# Substitutions in a minibinder against RuvC

The target is crossover junction endodeoxyribonuclease RuvC from *Thiobacillus denitrificans*.

Target sequence: MRILGIDPGLRLTGFGLIEQTGQKLAYVASGVVKSGEGSLPARLGILFGGINEVIATYRPDTCAVEIVFVNVNPQSTLLLGQARGAAICAAVSNDLTVAEYTALQIKQAVVGHGKAAKTQVQEMVKRLLALPIAPTADAADALACAITHAHGSRLGAQSTAGYRLKGGRLV

Starting binder sequence: RDRDSPGYFLVKYDGLYWEVNVPGPGIYFFFPISEEEFRELLAADDFEEVEDEAFADLDAEEIYVFRRRR

The predicted pose of the binder on its target:
């Protein structure tokens, strides 16, 4: 099973592809889509087109994306949500299922605890995929999301591995 | 990765080393490599250091981009 992970962002959207064969995870590809300096609609079009090209090139079976939470900066949250929407639309338009994971779930799945630092996630992605160096930050986060999906998929084919957060967030 | 592509680059980025494919505007495939492999690839062909706008916006303190001379 080939899994596309996505780390949304308006300026840079990270992507990562892994191949799952039983218990084995193999690196396939990773990178970023850079939206450039144009208008917001043009930039969203570039993100959509870039993810669509990644999917056409590598033909993943499914997609995993990080859940976005509203923070104290509403404008940046709205822009991130639009970039995320463009990436999800590319996946859905290619008939991919989209699984969503919280930062907590990703950290738990990759490092073993939910309070992991970003550098710990990057190092574990490197180790789990046998890479010579850690990927770029955006690509590493995308690969971590894909790894999280692979771990849930391996444990149970019919598991609806629910998003679970305390305090009224996605549960 | 496609080492024969006109969008193929060798990149040193924040002390890390990469093969990069840029198949179209805004799309970057970053393949991590060791320093040893970077030096071998750089030496195996006629590369020149370039300033490429494609890499200008990658949130790096320092980036060095090499493209095969045509």
């Amino acid at each position: 099973m080939r899994i596309l992970g996505i780390d949304p962002g308006l300026r840079l959207t990270g992507f990562g592809l892994i191949e799952q064969t039983g218990q084995k995870l193999a690196y396939v590809a990773s990178g970023v889509v850079k939206s450039g300096e144009g208008s917001l609609p043009a930039r969203l079009g570039i993100l959509f087109g870039g993810i669509n090209e990644v999917i056409a090139t590598y033909r993943p079976d499914t997609c995993a994306v990080e859940i976005v939470f509203v923070n104290v900066n509403p404008q940046s949250t709205l822009l991130l949500g639009q970039a995320r929407g463009a990436a999800i639309c590319a996946a859905v338009s290619n008939d991919l299922t989209v699984a969503e994971y919280t930062a907590l779930q990703i950290k738990q799945a990759v490092v073993g605890h939910g309070k992991a630092a970003k550098t710990q996630v990057q190092e574990m992605v490197k180790r789990l995929l046998a890479l010579p160096i850690a990927p770029t930050a955006d690509a590493a986060d995308a690969l971590a999301c894909a790894i999280t999906h692979a771990h849930g998929s391996r444990l149970g084919a019919q598991s609806t591995a629910g998003y679970r957060l305390k305090g009224g967030r996605l549960v | 990765r496609d080492r024969d592509s006109p969008g193929y680059f060798l990149v040193k980025y924040d002390g890390l080393y990469w093969e990069v494919n840029v198949p179209g505007p805004g799309i970057y495939f970053f393949f991590p490599i060791s320093e040893e492999e970077f030096r071998e690839l750089l030496a195996a062909d006629d590369f020149e250091e370039v300033e490429d706008e494609a890499f200008a916006d990658l949130d790096a303190e320092e980036i060095y981009v090499f493209r095969r001379r045509r």

Every structure and binding outcome here comes from prediction, with nothing measured.

## Round 1

What happens when F31V shrinks a side chain in the binder's third strand?

Result: The substitution is predicted to be very damaging. Phe31 rests against target Tyr27 and Ala29, whereas the valine variant cannot be placed reliably on the target. Valine probably covers too little of this patch. The starting sequence remains the working design.

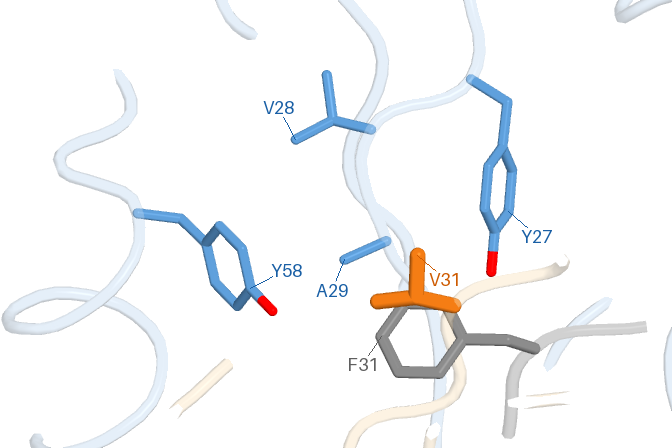
F31V beside target Tyr27, Ala29 and Tyr58, with the old side chain gray, the new one orange and target residues blue. Here and below, any dashes link polar atoms that lie close in one sampled model; the text goes by what most predictions agree on, which may be fewer bonds.

## Round 2

How does F31V fare together with G26F, in the loop preceding that strand?

Result: The pair scores below the working design and is dropped. Binder Gly26 normally forms a backbone hydrogen bond with target Lys34. This variant again lacks the Phe31 ring and has no dependable bound model, leaving the role of Phe26 unclear.

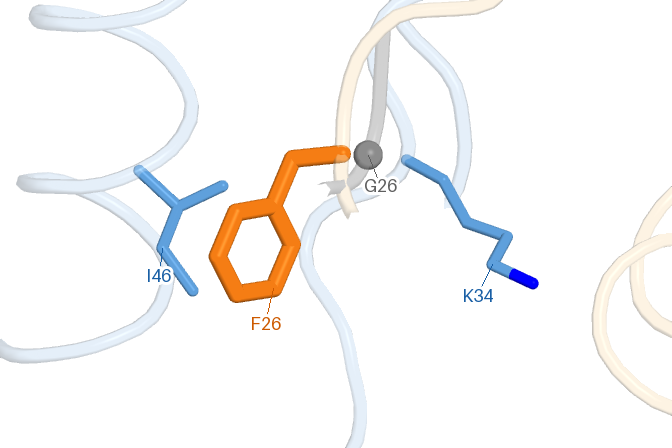
G26F with target Lys34 and Ile46.

## Round 3

What does exchanging aromatic rings through W18Y do in the binder's second strand?

Result: W18Y is predicted to be advantageous and enters the working design. Tryptophan lies against target Ile133, Pro135 and Thr136. Tyrosine gives up Pro135 but hydrogen-bonds to the backbone of target Ala134, while binder Pro32 loses touch with target Leu131. A hydroxyl that satisfies the loop's backbone seems to outweigh the lost packing.

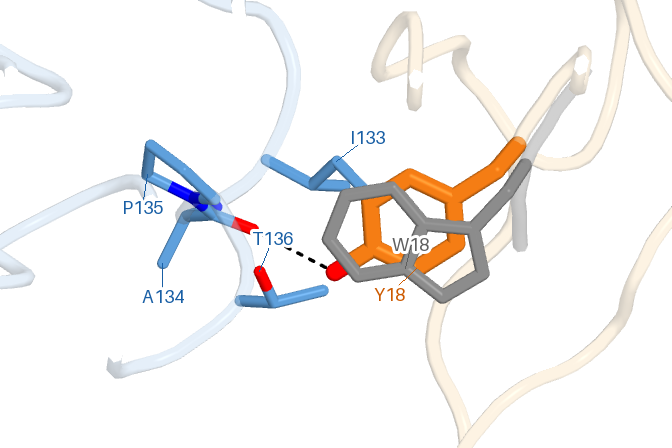
W18Y with target Ile133, Ala134, Pro135 and Thr136.

## Round 4

What follows from L16Y in the second strand and I27M in the third?

Result: The predicted effect is strongly negative, and neither is kept. Binder Tyr16 retains leucine's contact with target Ile133 and adds Ala134. Met27, like isoleucine, meets Gly50 and Glu53 of the target helix. These contacts do not explain the decline, although losing isoleucine's strand-favoring branched shape could contribute.

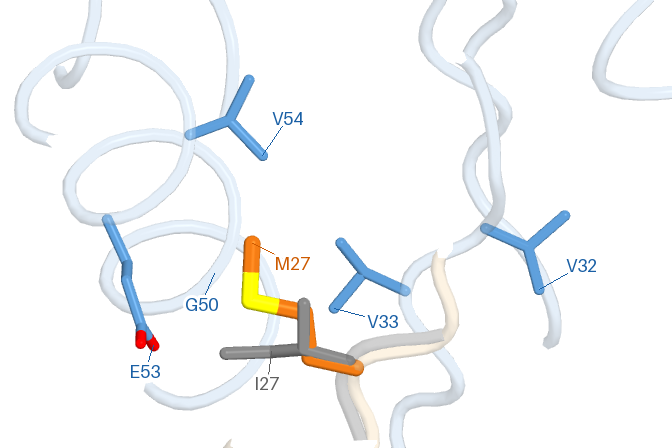
I27M among target Val32, Gly50, Glu53 and Val54.

## Round 5

How do the strand substitutions Y17M and Y28E affect the design?

Result: This variant scores below the working design and is set aside. Binder position 17 only grazes target Ile133 with either side chain. Glu28 keeps the backbone bond to target Val32 and gains a salt bridge with Lys34, but loses tyrosine's packing against Val32.

Elsewhere, binder Ile27 and Phe31 gain contact with target Phe15 and Tyr27, respectively, while binder Asp57 and Asp59 lose their bonds to target Arg11. Uncovering Val32 or releasing Arg11 may cost more than the new charge pair returns.

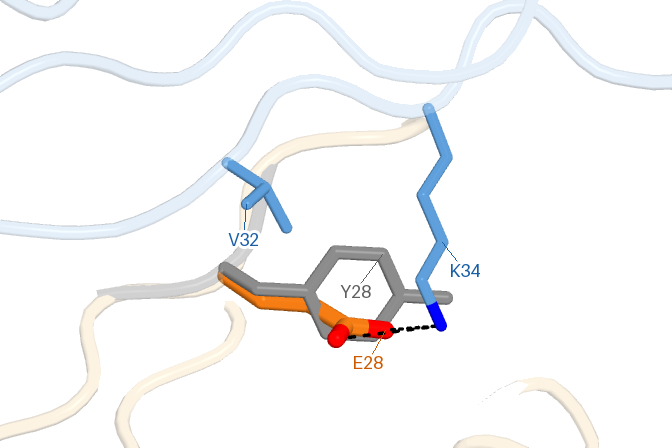
Y28E with target Val32 and Lys34.

## Round 6

What is the effect of a smaller, more polar ring, introduced by F31H?

Result: F31H is predicted to be damaging, so phenylalanine stays. In the current model Phe31 sits against target Ala29, while histidine merely brushes target Tyr27 and Tyr58. The salt bridge from binder Asp59 to target Arg11 also disappears. The site appears to prefer a full-sized nonpolar ring.

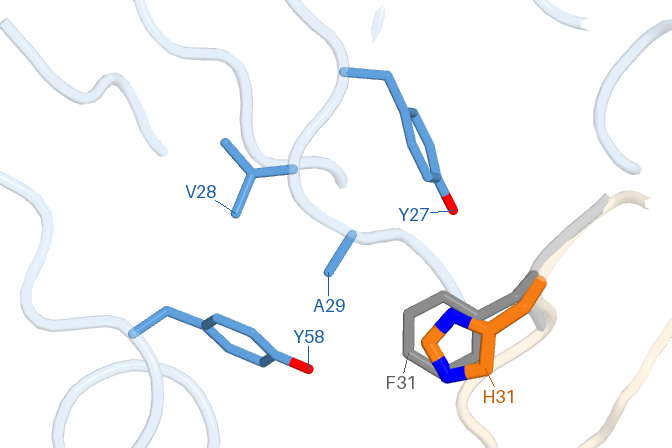
F31H near target Tyr27, Ala29 and Tyr58.

## Round 7

How does the design respond to Y17F in the second strand and G24S in a loop?

Result: The predicted effect is positive, and both join the working design. Binder Phe17, like tyrosine, scarcely reaches target Ile133. Ser24 hydrogen-bonds to target Glu53, where glycine has no consistent partner. This pairing of hydroxyl and carboxylate is a plausible source of the gain, but neither substitution is tested alone.

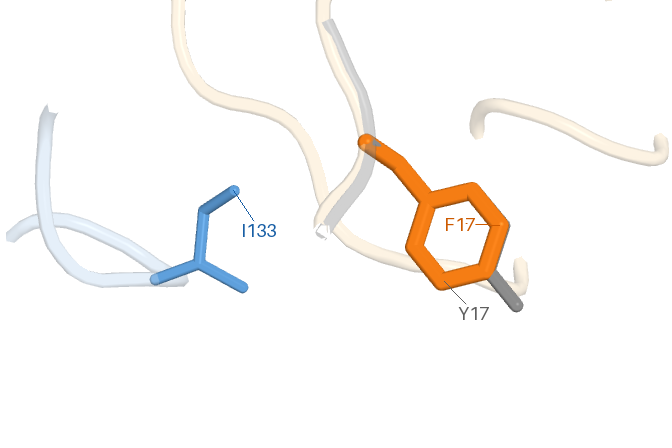
Y17F beside target Ile133.

## Round 8

What comes of replacing adjacent third-strand phenylalanines with F30L and F31H?

Result: The combination scores far below the working design and is discarded. Binder Leu30 keeps its backbone bonding to target Ser30, but loses a bond to Tyr27 and contacts Gly31 instead of Thr136. Binder His31 retains target Ala29 but not Tyr27.

Binder Asp57 gains a salt bridge to target Lys34 as binder Asp59 loses its own to target Arg11. Since F31H is already unfavorable alone, the decline cannot be assigned simply to leucine.

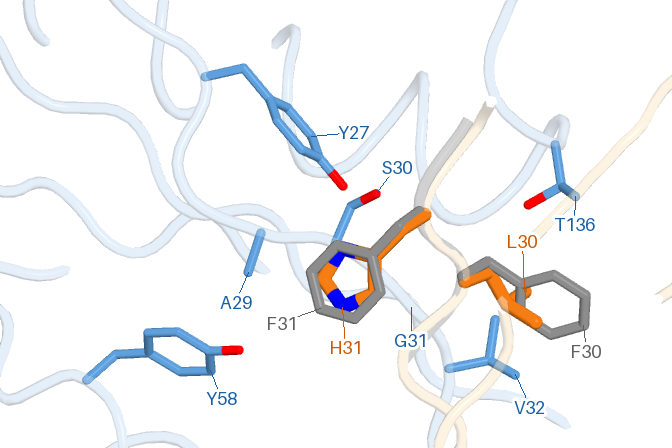
F30L and F31H with target Tyr27, Ala29, Ser30, Gly31 and Thr136.

## Round 9

What if Y28W and F31Y enlarge two aromatic side chains on that strand?

Result: Together they are predicted to be very damaging, and the working design stands. Binder Trp28 preserves the backbone bond and packing with target Val32 but loses Lys34. Tyr31 keeps phenylalanine's contacts and adds a hydrogen bond to target Tyr58.

Meanwhile, binder Tyr18 and Asp59 lose their bonds to target Ala134 and Arg11, respectively. The added bulk may shift the binder enough to disturb distant contacts.

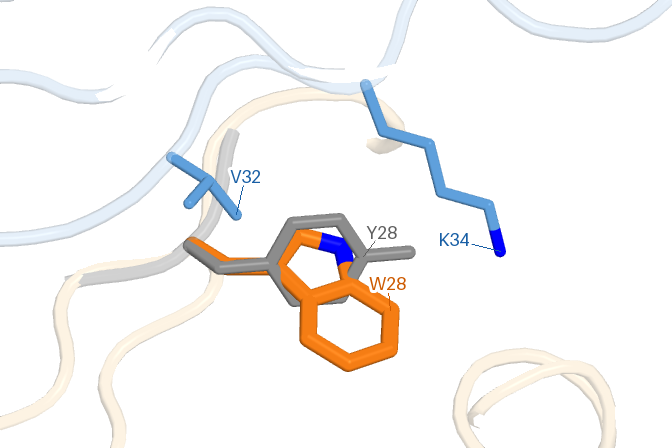
Y28W next to target Val32 and Lys34.

## Round 10

Where do the strand substitutions L16I and I27Y leave the design?

Result: It scores far below the working design, and both are dropped. Binder Leu16 ordinarily contacts target Ile133, and Ile27 fits against target Gly50 and Glu53. The variant's placement is too uncertain to describe new contacts. Tyrosine might crowd the helix, but Ile16 could also be responsible.

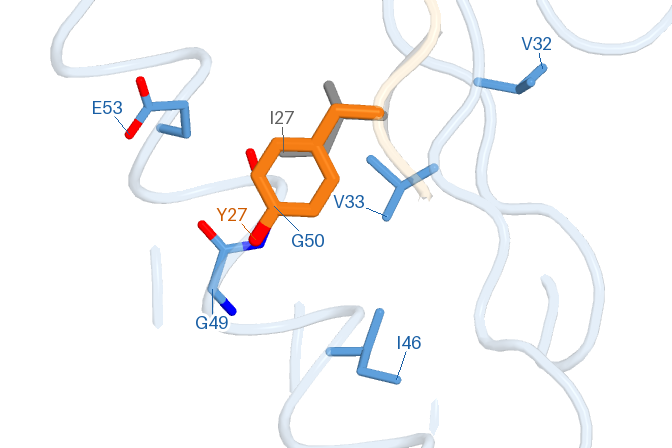
I27Y with target Ile46, Gly49, Gly50 and Glu53.

## Round 11

What do Y28L in the third strand and A54R in a loop do together?

Result: The pair scores above the working design and is carried forward. Binder Leu28 keeps tyrosine's backbone bond to target Val32 and, unlike glutamate or tryptophan, lies against both Val32 and Lys34. Arg54 preserves alanine's backbone bond to that lysine.

Binder Glu53 also gains a backbone bond to target Lys34, and binder Leu58 settles against it. A compact residue at 28 may let the loop approach more closely, though the two substitutions' effects cannot be separated.

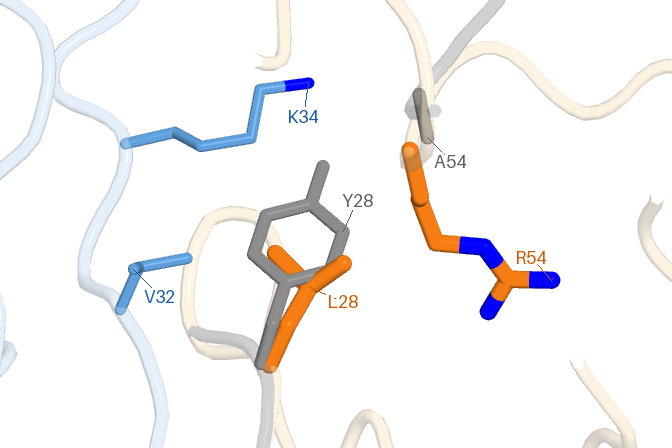
Y28L and A54R with target Val32 and Lys34.

## Round 12

What happens when I27R places a positive charge opposite the target helix?

Result: The predicted effect is strongly negative, so Ile27 remains. Isoleucine contacts target Phe15, Gly50 and Glu53. Arginine forms a salt bridge with that glutamate but abandons Phe15 and Gly50. Charge pairing apparently cannot replace a close nonpolar fit here.

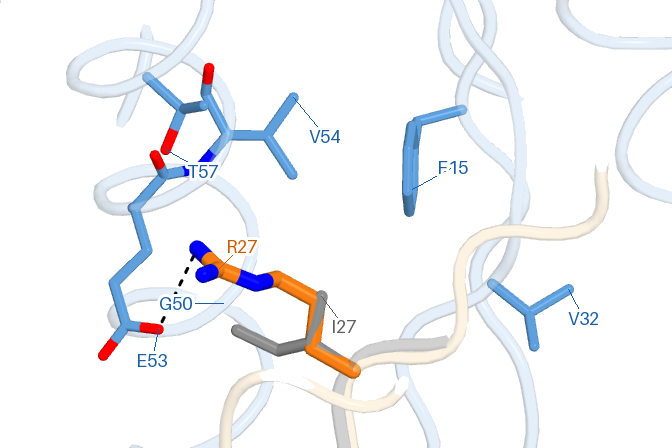
I27R among target Phe15, Gly50, Glu53 and Val54.

## Round 13

How does an aromatic ring fare in the binder's loop, through L58F?

Result: L58F is predicted to be very damaging and is not retained. Leucine leans on target Lys34, whereas phenylalanine only skims target Val32. Neighboring binder Asp59 loses its contacts with target Arg11 and Leu12, and no longer sits near the like-charged Asp138. This suggests that the ring displaces the loop.

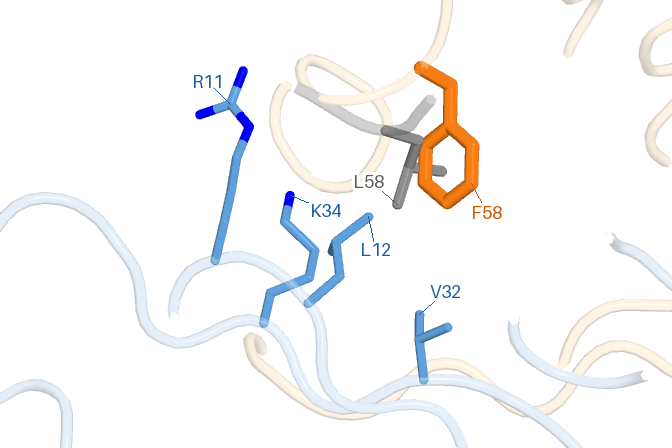
L58F with target Arg11, Leu12, Val32 and Lys34.

## Round 14

What is the outcome of the loop substitutions S34F and D59Q?

Result: Their predicted effect is negative, leaving the working design unchanged. Binder Phe34 makes fuller contact with target Pro132 than serine does, and binder Pro32 now reaches it too. Neutral Gln59, however, loses aspartate's salt bridge to target Arg11 and its contact with Leu12. Those losses may outweigh both the added packing and any relief of repulsion from target Asp138.

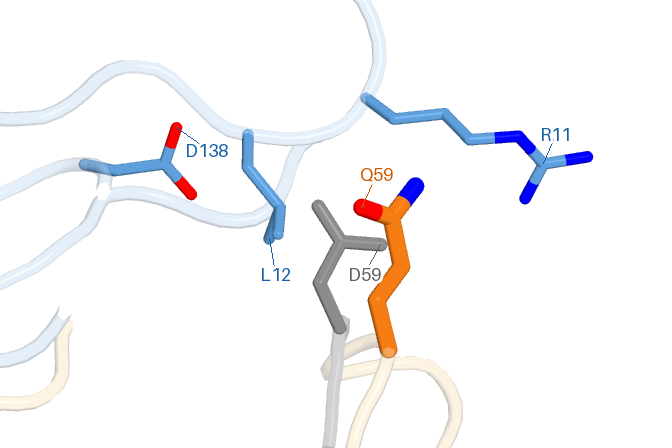
D59Q near target Arg11, Leu12 and Asp138.

## Round 15

What do the conservative loop substitutions S24T and I33V change?

Result: They are predicted to be tolerated, scoring about level with the working design, which stays as it is. Binder Thr24 reproduces serine's hydrogen bond to target Glu53. Binder Val33, like isoleucine, sits at the fringe of target Pro132 and Ile133. The preserved contacts are consistent with the neutral outcome.

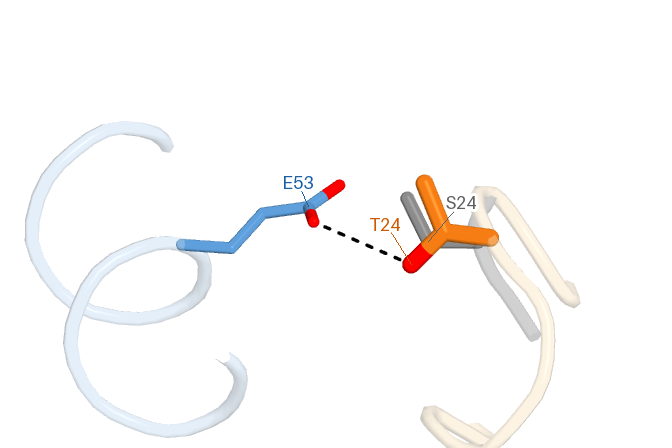
S24T beside target Glu53.

## The final design and what the target wants

The best design carries Y17F, W18Y, G24S, Y28L and A54R. It scores far above the start, with a confidently predicted interface.

Final binder sequence: RDRDSPGYFLVKYDGLFYEVNVPSPGILFFFPISEEEFRELLAADDFEEVEDERFADLDAEEIYVFRRRR

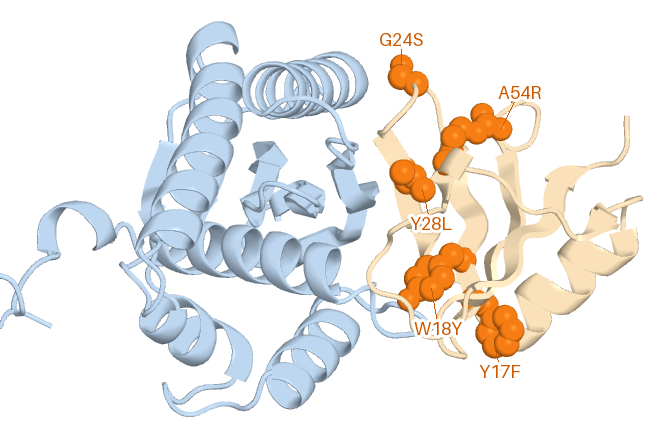
The final complex, with the target pale blue, the binder pale orange and side chains that differ from the start as orange spheres.

The predictions favor a binder that pairs with the target's strand, with the backbones of binder Gly26, Leu28 and Phe30 bonding to target Lys34, Val32 and Ser30. Nonpolar side chains suit this stretch: isoleucine at 27 against the helix, compact leucine at 28, and phenylalanine at 30 and 31. Binder Phe29, never varied, covers target Phe15, Val54 and Tyr58.

Around that core, the models favor binder Leu16 and Tyr18 against the target's Ile133 loop, and a small hydroxyl-bearing residue at 24 facing target Glu53. They also favor binder Leu58 against target Lys34 and an acidic residue at 59 for target Arg11.

The predictions argue against a smaller or polar residue at binder position 31, arginine at 27 and phenylalanine at 58. Paired substitutions also cast doubt on glutamate or tryptophan at 28 and on methionine or tyrosine at 27. New polar bonds appear most useful when the central strand's nonpolar packing stays intact.